User: How can a nanobody grip a site where charged and oily side chains sit side by side? The target is a bacterial type II toxin-antitoxin system toxin of the RelE/ParE family.

Target sequence: MTDANPYKLRIPDELASFIRKLHPRIKKHVRYAFETILEDPYSGKALKDELEGLRTFRIKRYRVIYRINKKCSELEIVALGPRKNIYEDTFRIISK

Starting nanobody: EVQLQESGGGLVQAGGSLRLSCAASGSLSSNHVMGWYRQAPGKQREVVAVISSDGSALYVDSVKGRFTISRDNAKNTVYLQMNSLKPEDTAVYYCNVFDDEELEILEWGKGTLVTVSS

Structure prediction before any mutation:
């Protein structure tokens, strides 16, 4: 149990719009994943190498990539989508 | 399990071409993305191009139109055709295998040096 201030999600507008359009069953799984990482930010798998500093949480065939911002008590959602979209998003992250 | 061997590096004049090859030992799956990275003296390693098992390729802007990545899945080999080379392309080039389901690099090659003289 953490005794720090509760984390809050920071979701880019484009990603929020994408989530809003998801099938209700998938949206329910996304909501569960967000609740899970808010309760335990370290529950996602820590990424390495060029993706160091990011974490990933699986949702069936979807992945969430997020960053823990301890100073602001925020979980920054960096990417969310099926594996193909995540492939493209990870490339953008490592190519800066 | 997976081992990578690059070849094809060397010295070339600006404007010239080189083709790099990287052969992987062992089995690769549809999750495995092959890629080329480079590291110039005093700089951080940077991605150049990646290619998925279905042939979908992505490039950084600085090499688009000049470099082409391709792969031969039967030979577990990835290639980087480098055209219109510039002195700023001088670097050690590394290939790797990335698992796009686990989001992790499985292995790096040892690197091959490319030197582009003016």
């Amino acid at each position: 149990m953490t005794d720090a201030n509760p984390y809050k999600l920071r979701i880019p507008d484009e990603l929020a719009s994408f989530i809003r359009k998801l099938h209700p069953r998938i949206k329910k799984h996304v909501r569960y994943a967000f609740e899970t990482i808010l309760e335990d930010p370290y529950s996602g798998k820590a990424l390495k190498d060029e993706l160091e500093g990011l974490r990933t949480f699986r949702i069936k065939r979807y992945r969430v990539i997020y960053r823990i911002n301890k100073k602001c008590s925020e979980l920054e959602i960096v990417a969310l989508g099926p594996r193909k979209n995540i492939y493209e998003d990870t490339f953008r992250i490592i190519s800066k | 399990e997976v081992q990578l061997q690059e070849s094809g590096g060397g010295l070339v004049q600006a404007g010239g071409s080189l083709r790099l090859s990287c052969a992987a030992s062992g089995s690769l799956s549809s999750n495995h993305v092959m890629g080329w990275y480079r590291q110039a003296p005093g700089k951080q390693r940077e991605v150049v191009a990646v290619i998925s098992s279905d042939g979908s390729a992505l490039y950084v802007d600085s090499v688009k139109g000049r470099f082409t990545i391709s792969r031969d899945n039967a030979k577990n080999t990835v290639y980087l055709q480098m055209n219109s080379l510039k002195p700023e392309d001088t670097a050690v080039y590394y290939c790797n295998v990335f698992d796009d389901e686990e989001l992790e690099i499985l292995e790096w090659g040892k690197g091959t040096l490319v030197t582009v003289s003016s």

Model: It has to cover the oily surface without stranding charges away from water or a partner. All structures and binding outcomes here are computed, and none has been checked by experiment. Numbering is sequential along each chain, not by an antibody scheme. Changes are always in the binder, and each mutant is compared with the reference, the best design so far.

User: What happens with phenylalanine in place of Ile51 and histidine in place of Leu103?

Model: Ile51, in CDR2, grazes the target's Tyr87, while Leu103, in CDR3, rests against target Leu47, Thr56, Ile65 and Ile86. Predicted affinity falls sharply. No reliable pose emerges. A polar histidine may suit that oily patch poorly, though either change could be responsible.

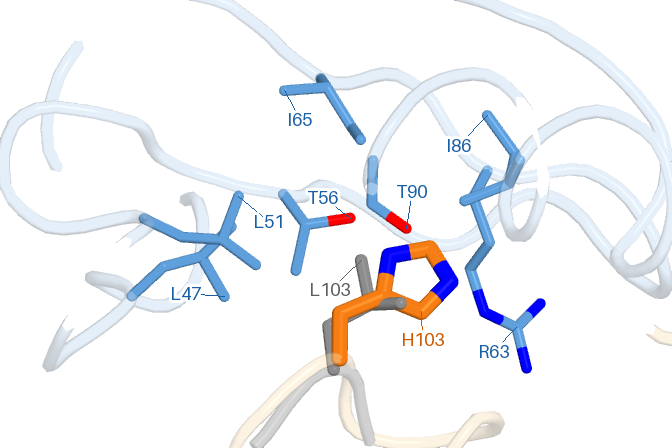
Histidine in place of Leu103, overlaid on the reference pose near Leu47, Ile65 and Ile86, with the old side chain gray, the new one orange and target residues blue. Throughout, dashed lines are the polar contacts of just the one model drawn; the description keeps to bonds found in a majority of the models.

User: And tryptophan in place of Ser30, with tyrosine in place of Ile51?

Model: Ser30, in CDR1, only brushes target Arg83, as Ile51 does target Tyr87. Predicted binding is reduced. The nanobody docks differently and neither ring finds a lasting contact, so the bulk appears to add nothing useful.

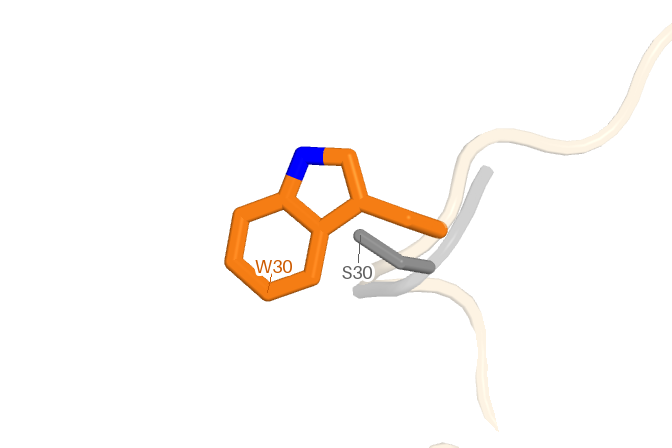
Tryptophan in place of Ser30, with the old binder overlaid on the new pose and no target residue near enough to draw.

User: What about methionine in place of Ser52 and serine in place of Glu104?

Model: Ser52, in CDR2, lightly touches target Tyr87, and Glu104, in CDR3, forms a salt bridge with target Lys45. The pair is predicted to weaken binding greatly. Met52 packs against Tyr87, but the bridge disappears, as does binder Ser56's hydrogen bond to the Tyr87 backbone. The added packing probably cannot repay those polar losses.

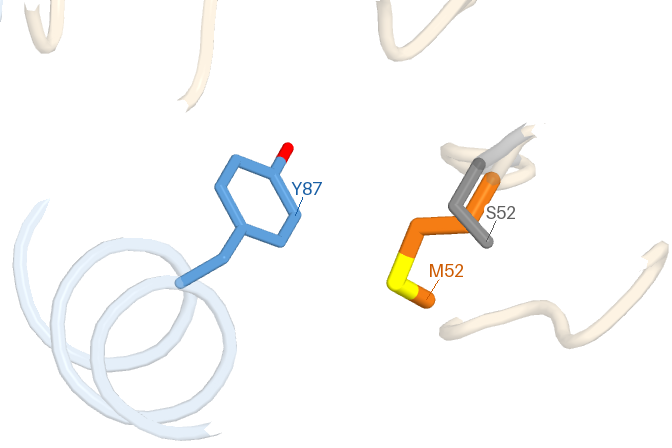
Methionine in place of Ser52, beside target Tyr87.

User: How about tryptophan in place of Ser56 and tyrosine in place of Glu104?

Model: Ser56, in CDR2, makes that backbone hydrogen bond to target Tyr87, and Glu104 pairs with target Lys45. Predicted affinity falls steeply. There is no trustworthy pose to inspect, but both changes swap a polar partner for a large ring, which may be the cost.

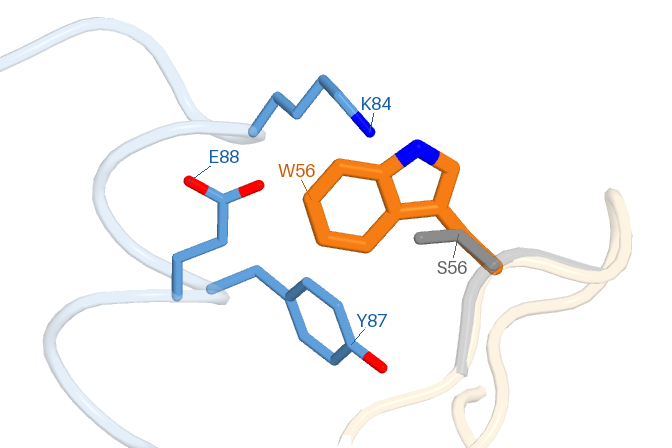
Tryptophan in place of Ser56, overlaid on the reference pose near target Lys84, Tyr87 and Glu88.

User: Suppose there is valine in place of Ser52 and serine in place of Glu101?

Model: Ser52 skims target Tyr87. Glu101, in CDR3, bridges to target Arg63 and Arg83 and has a backbone hydrogen bond with Arg63. Predicted binding is greatly reduced. The placement becomes uncertain, plausibly because an acid is removed from a positively charged area.

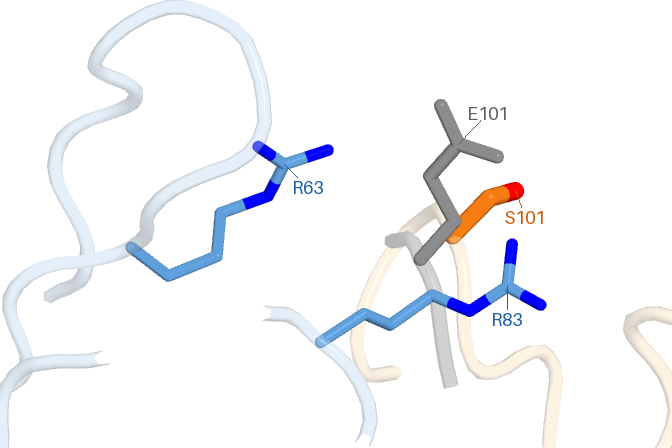
Serine in place of Glu101, overlaid on the reference pose near target Arg63 and Arg83.

User: What of tyrosine in place of Val50 and leucine in place of Phe98?

Model: Val50, in CDR2, lies against the target's helical Tyr87 and Phe91, and Phe98, in CDR3, against target Leu51. Here predicted affinity falls a long way. No dependable pose is found. Tyrosine may crowd the target's rings, or leucine may leave a gap.

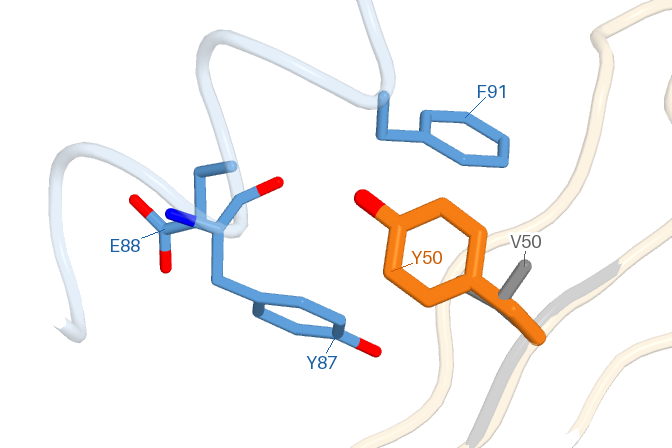
Tyrosine in place of Val50, overlaid on the reference pose near target Tyr87, Glu88 and Phe91.

User: And isoleucine in place of Leu28, with threonine in place of Ile105?

Model: Leu28, in CDR1, has no stable target contact, while Ile105, in CDR3, packs against Asp49 in a target loop. Predicted binding is improved, and this mutant becomes the reference. Ile28 still makes no stable contact, Thr105 only grazes Asp49, and binder Asn31 loses its hydrogen bond to target Arg83. The contacts do not explain the gain.

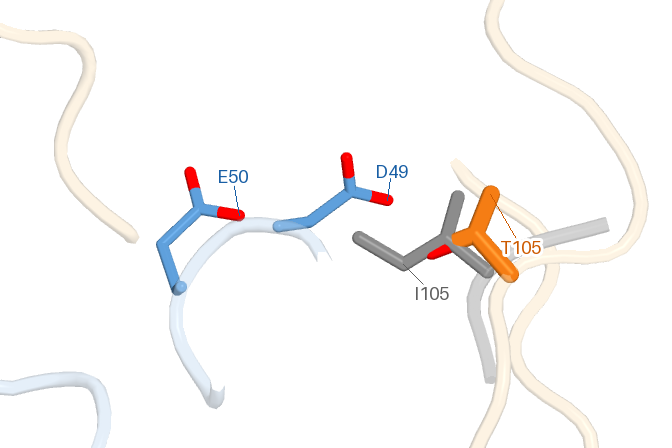
Threonine in place of Ile105, near target Asp49 and Glu50.

User: What happens with tyrosine in place of Asp100 and tryptophan in place of Leu103?

Model: Asp100, in CDR3, packs and pairs with target Arg83, and Leu103 occupies the oily patch. Predicted affinity falls. Tyr100 lies against target Tyr87 and Thr90 instead. Trp103 leaves target Thr56 and extends to Leu51, Ala79, Thr90 and Ile93. Touching more surface need not mean fitting better, and the rings may distort the loop.

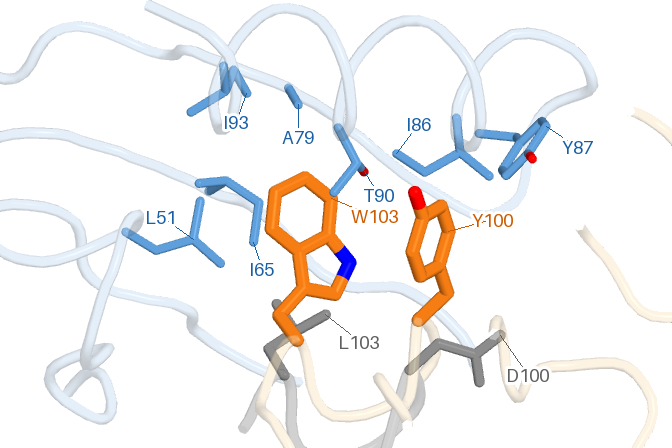
Tryptophan in place of Leu103 and tyrosine in place of Asp100, among target residues including Ile65, Ile86, Tyr87 and Thr90.

User: How about lysine in place of Tyr59 and isoleucine in place of Glu104?

Model: Tyr59, in CDR2, brushes target Phe91, and Glu104 bridges to target Lys45. This is predicted to weaken binding severely. No convincing pose remains. Each replacement of Glu104 has accompanied a large drop, which suggests its charge matters, although it never changes alone.

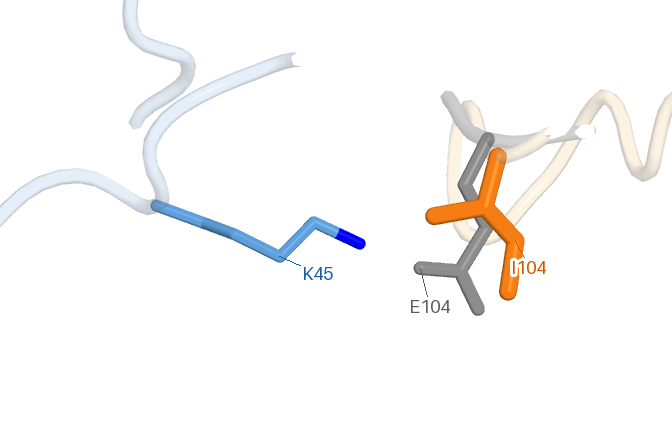
Isoleucine in place of Glu104, near target Lys45.

User: What about lysine in place of Asp100 and arginine in place of Glu101?

Model: Asp100 pairs with target Arg83, and in this reference Glu101 pairs with target Arg58 and Arg63. Predicted affinity falls sharply. The pose shifts, with Lys100 reaching target Tyr87 and Glu88, and binder Arg45 losing its bridge to target Glu50. Arg101 sits near Arg83, where like charges probably repel.

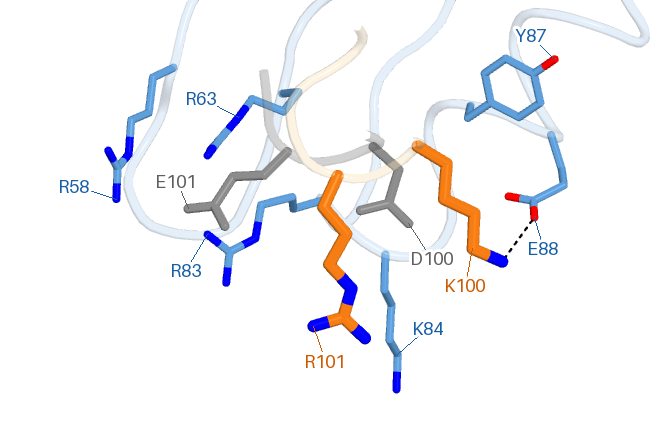
Arginine in place of Glu101 and lysine in place of Asp100, near target Arg58, Arg63, Arg83 and Glu88.

User: And glycine in place of Glu101, with methionine in place of Leu103?

Model: Glu101 holds those target arginines, while Leu103 spans target Leu47, Thr56, Ile65 and Ile86. Predicted binding is reduced. Gly101 keeps the backbone hydrogen bond with Arg63 but cannot form salt bridges, and Met103 packs only against Leu47. Both losses may contribute.

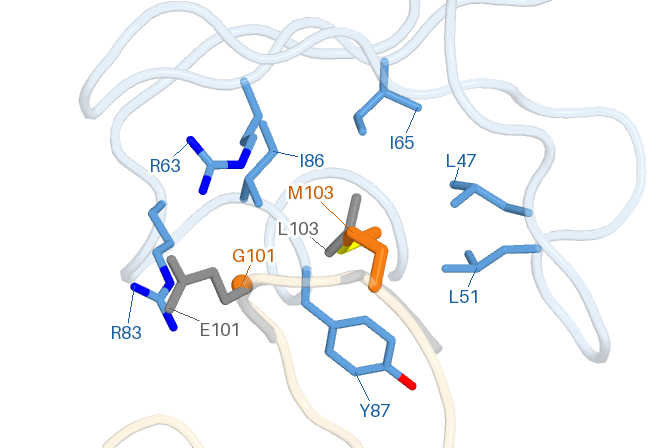
Methionine in place of Leu103 and glycine in place of Glu101, near target Leu47, Arg63, Ile65 and Arg83.

User: Suppose there is proline in place of Ala57 and lysine in place of Asp100?

Model: Ala57, in CDR2, grazes target Tyr87, and Asp100 pairs with target Arg83. Predicted binding is essentially unchanged, so the reference stays. In a shifted pose, Pro57 has no lasting contact, while Lys100 packs against target Tyr87, bridges to Glu88 and hydrogen-bonds to the Lys84 backbone. Since lysine seems tolerable here, Arg101 is the likelier cause of the drop in the other Lys100 mutant.

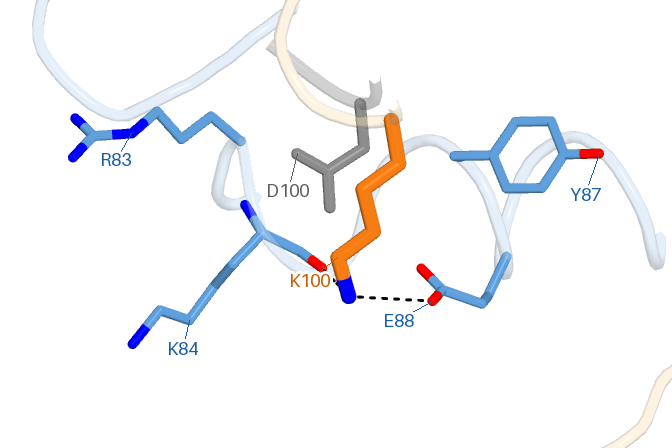
Lysine in place of Asp100, near target Arg83, Lys84, Tyr87 and Glu88.

User: What of arginine in place of Ile51 and leucine in place of Phe98?

Model: Ile51 hardly touches target Tyr87, and Phe98 covers target Leu51. Predicted affinity falls heavily. The pose is unreliable. Position 51 usually faces a nanobody's core, so arginine may disturb the fold, but Leu98 also appears in an earlier large drop.

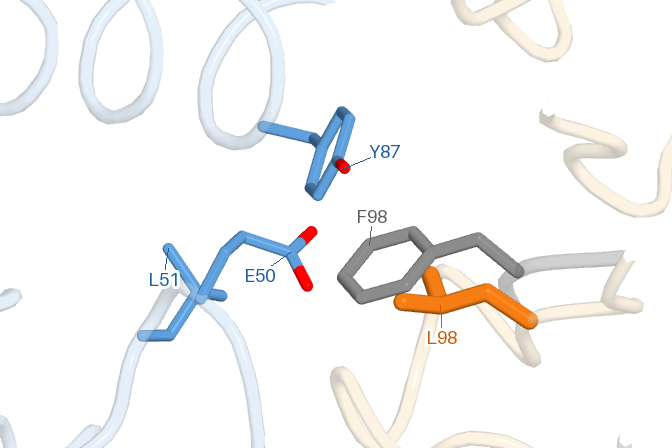
Leucine in place of Phe98, near target Glu50, Leu51 and Tyr87.

User: How about leucine in place of Asp100 and isoleucine in place of Thr105?

Model: Asp100 has its salt bridge to target Arg83, and Thr105 skims target Asp49. The pair is predicted to strengthen binding, and this mutant is now the reference. Leu100 packs against target Arg83, Ile86 and Tyr87, and the restored Ile105 against Asp49. Binder Asn31 regains its bond to Arg83, while binder Glu102 loses a bridge to target Arg58. Covering this helix with a hydrocarbon may be worth more than the charge pair, though neither change is isolated.

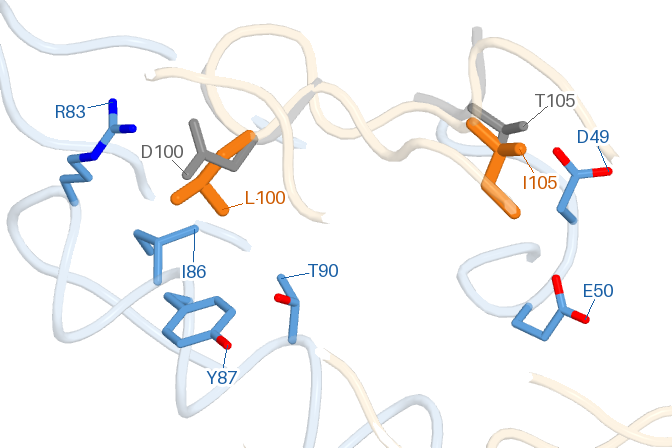
Leucine in place of Asp100 and isoleucine in place of Thr105, near target Asp49, Arg83, Ile86 and Tyr87.

User: And isoleucine in place of Leu103, with valine in place of Ile105?

Model: Leu103 sits on target Leu47, Thr56, Ile65 and Ile86, and Ile105 on target Asp49. Predicted affinity rises, making this mutant the reference. Ile103 keeps leucine's partners and adds target Arg63, while Val105 only brushes Asp49. The same volume, branched differently, may fit the patch more closely, but valine could contribute too.

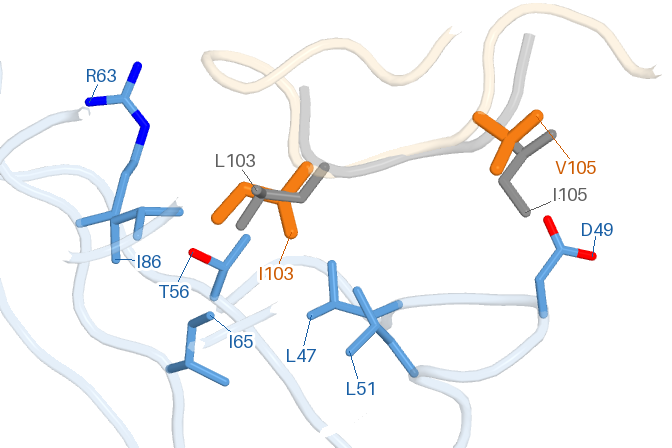
Isoleucine in place of Leu103 and valine in place of Ile105, near target Leu47, Asp49, Arg63, Ile65 and Ile86.

User: What happens with asparagine in place of Tyr59 and glycine in place of Leu100?

Model: Tyr59 lightly touches target Phe91, and Leu100 covers target Arg83, Ile86 and Tyr87. Predicted binding is greatly reduced. No credible pose is found. Glycine removes the packing side chain and may loosen CDR3, though losing Tyr59 could also matter.

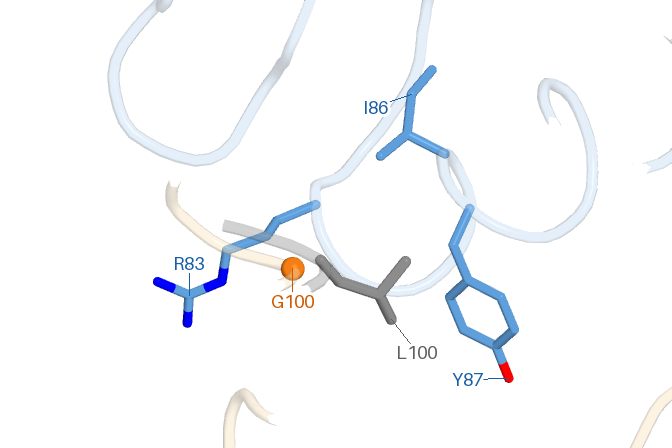
Glycine in place of Leu100, near target Arg83, Ile86 and Tyr87.

User: What about tryptophan in place of Asn31 and phenylalanine in place of Ile103?

Model: Asn31, in CDR1, hydrogen-bonds to target Arg83, and Ile103 fills the oily patch. Together the changes are predicted to weaken binding greatly. Trp31 leans on Arg83 without the bond. Phe103 gains target Leu51 but loses Thr56 and Arg63, and binder Leu100 slips off target Ile86, suggesting that the ring displaces the loop.

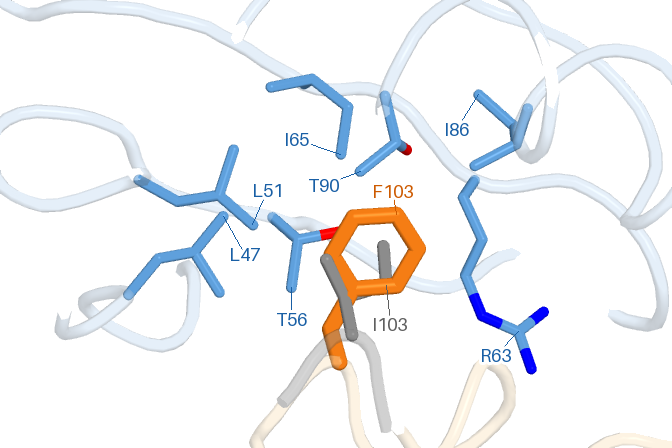
Phenylalanine in place of Ile103, near target Leu47, Leu51, Thr56, Arg63, Ile65 and Ile86.

User: And glutamine in place of Asn31, with arginine in place of Val105?

Model: Asn31 bonds to target Arg83, and Val105 grazes target Asp49. Predicted affinity falls steeply. Gln31 only brushes Arg83. Arg105 bridges to target Asp49 and Glu50, but binder Arg45 loses its own bridge to Glu50, so the new arginine may simply compete for a partner.

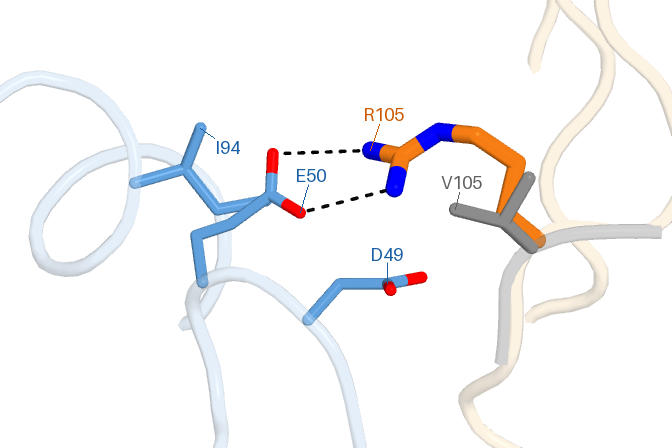
Arginine in place of Val105, near target Asp49, Glu50 and Ile94.

User: Which design is best overall?

Model: It is the reference carrying Ile28, Leu100, Ile103 and Val105. Its predicted binding is greatly improved over the start, and its interface is modelled with confidence.

Final nanobody: EVQLQESGGGLVQAGGSLRLSCAASGSISSNHVMGWYRQAPGKQREVVAVISSDGSALYVDSVKGRFTISRDNAKNTVYLQMNSLKPEDTAVYYCNVFDLEEIEVLEWGKGTLVTVSS

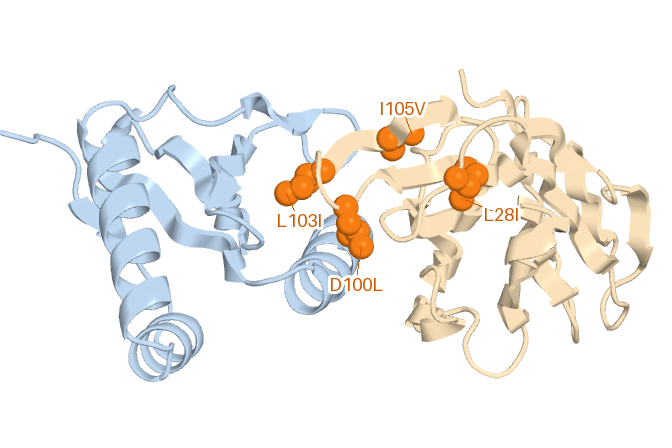
The final complex, with the target pale blue, the binder pale orange and side chains that differ from the start as orange spheres.

User: What does this target want from a binder?

Model: The predictions favor medium-sized, branched hydrophobic side chains in CDR3: Leu100 against the target helix bearing Arg83, Ile86 and Tyr87, and Ile103 on the patch around target Leu47 and Ile65. They favor acids beside these, with binder Glu102 and Glu104 pairing with target Lys45, and Glu101 near Arg63, although only its backbone hydrogen bond shows in the final design.

Binder Val33, Val47, Val50 and Leu58 cover the target surface formed by Tyr87, Phe91 and Ile94, and Phe98 covers target Leu51. Small polar residues supply hydrogen bonds, Ser52 and Ser56 to target Tyr87 and Asn31 to Arg83, while framework Arg45 pairs with target Glu50.

The predictions disfavor rings at binder position 103, added bulk in CDR2, loss of Glu101 or Glu104, and arginine at 101 or 105. Because the changes come in pairs, each preference for a single position remains an inference.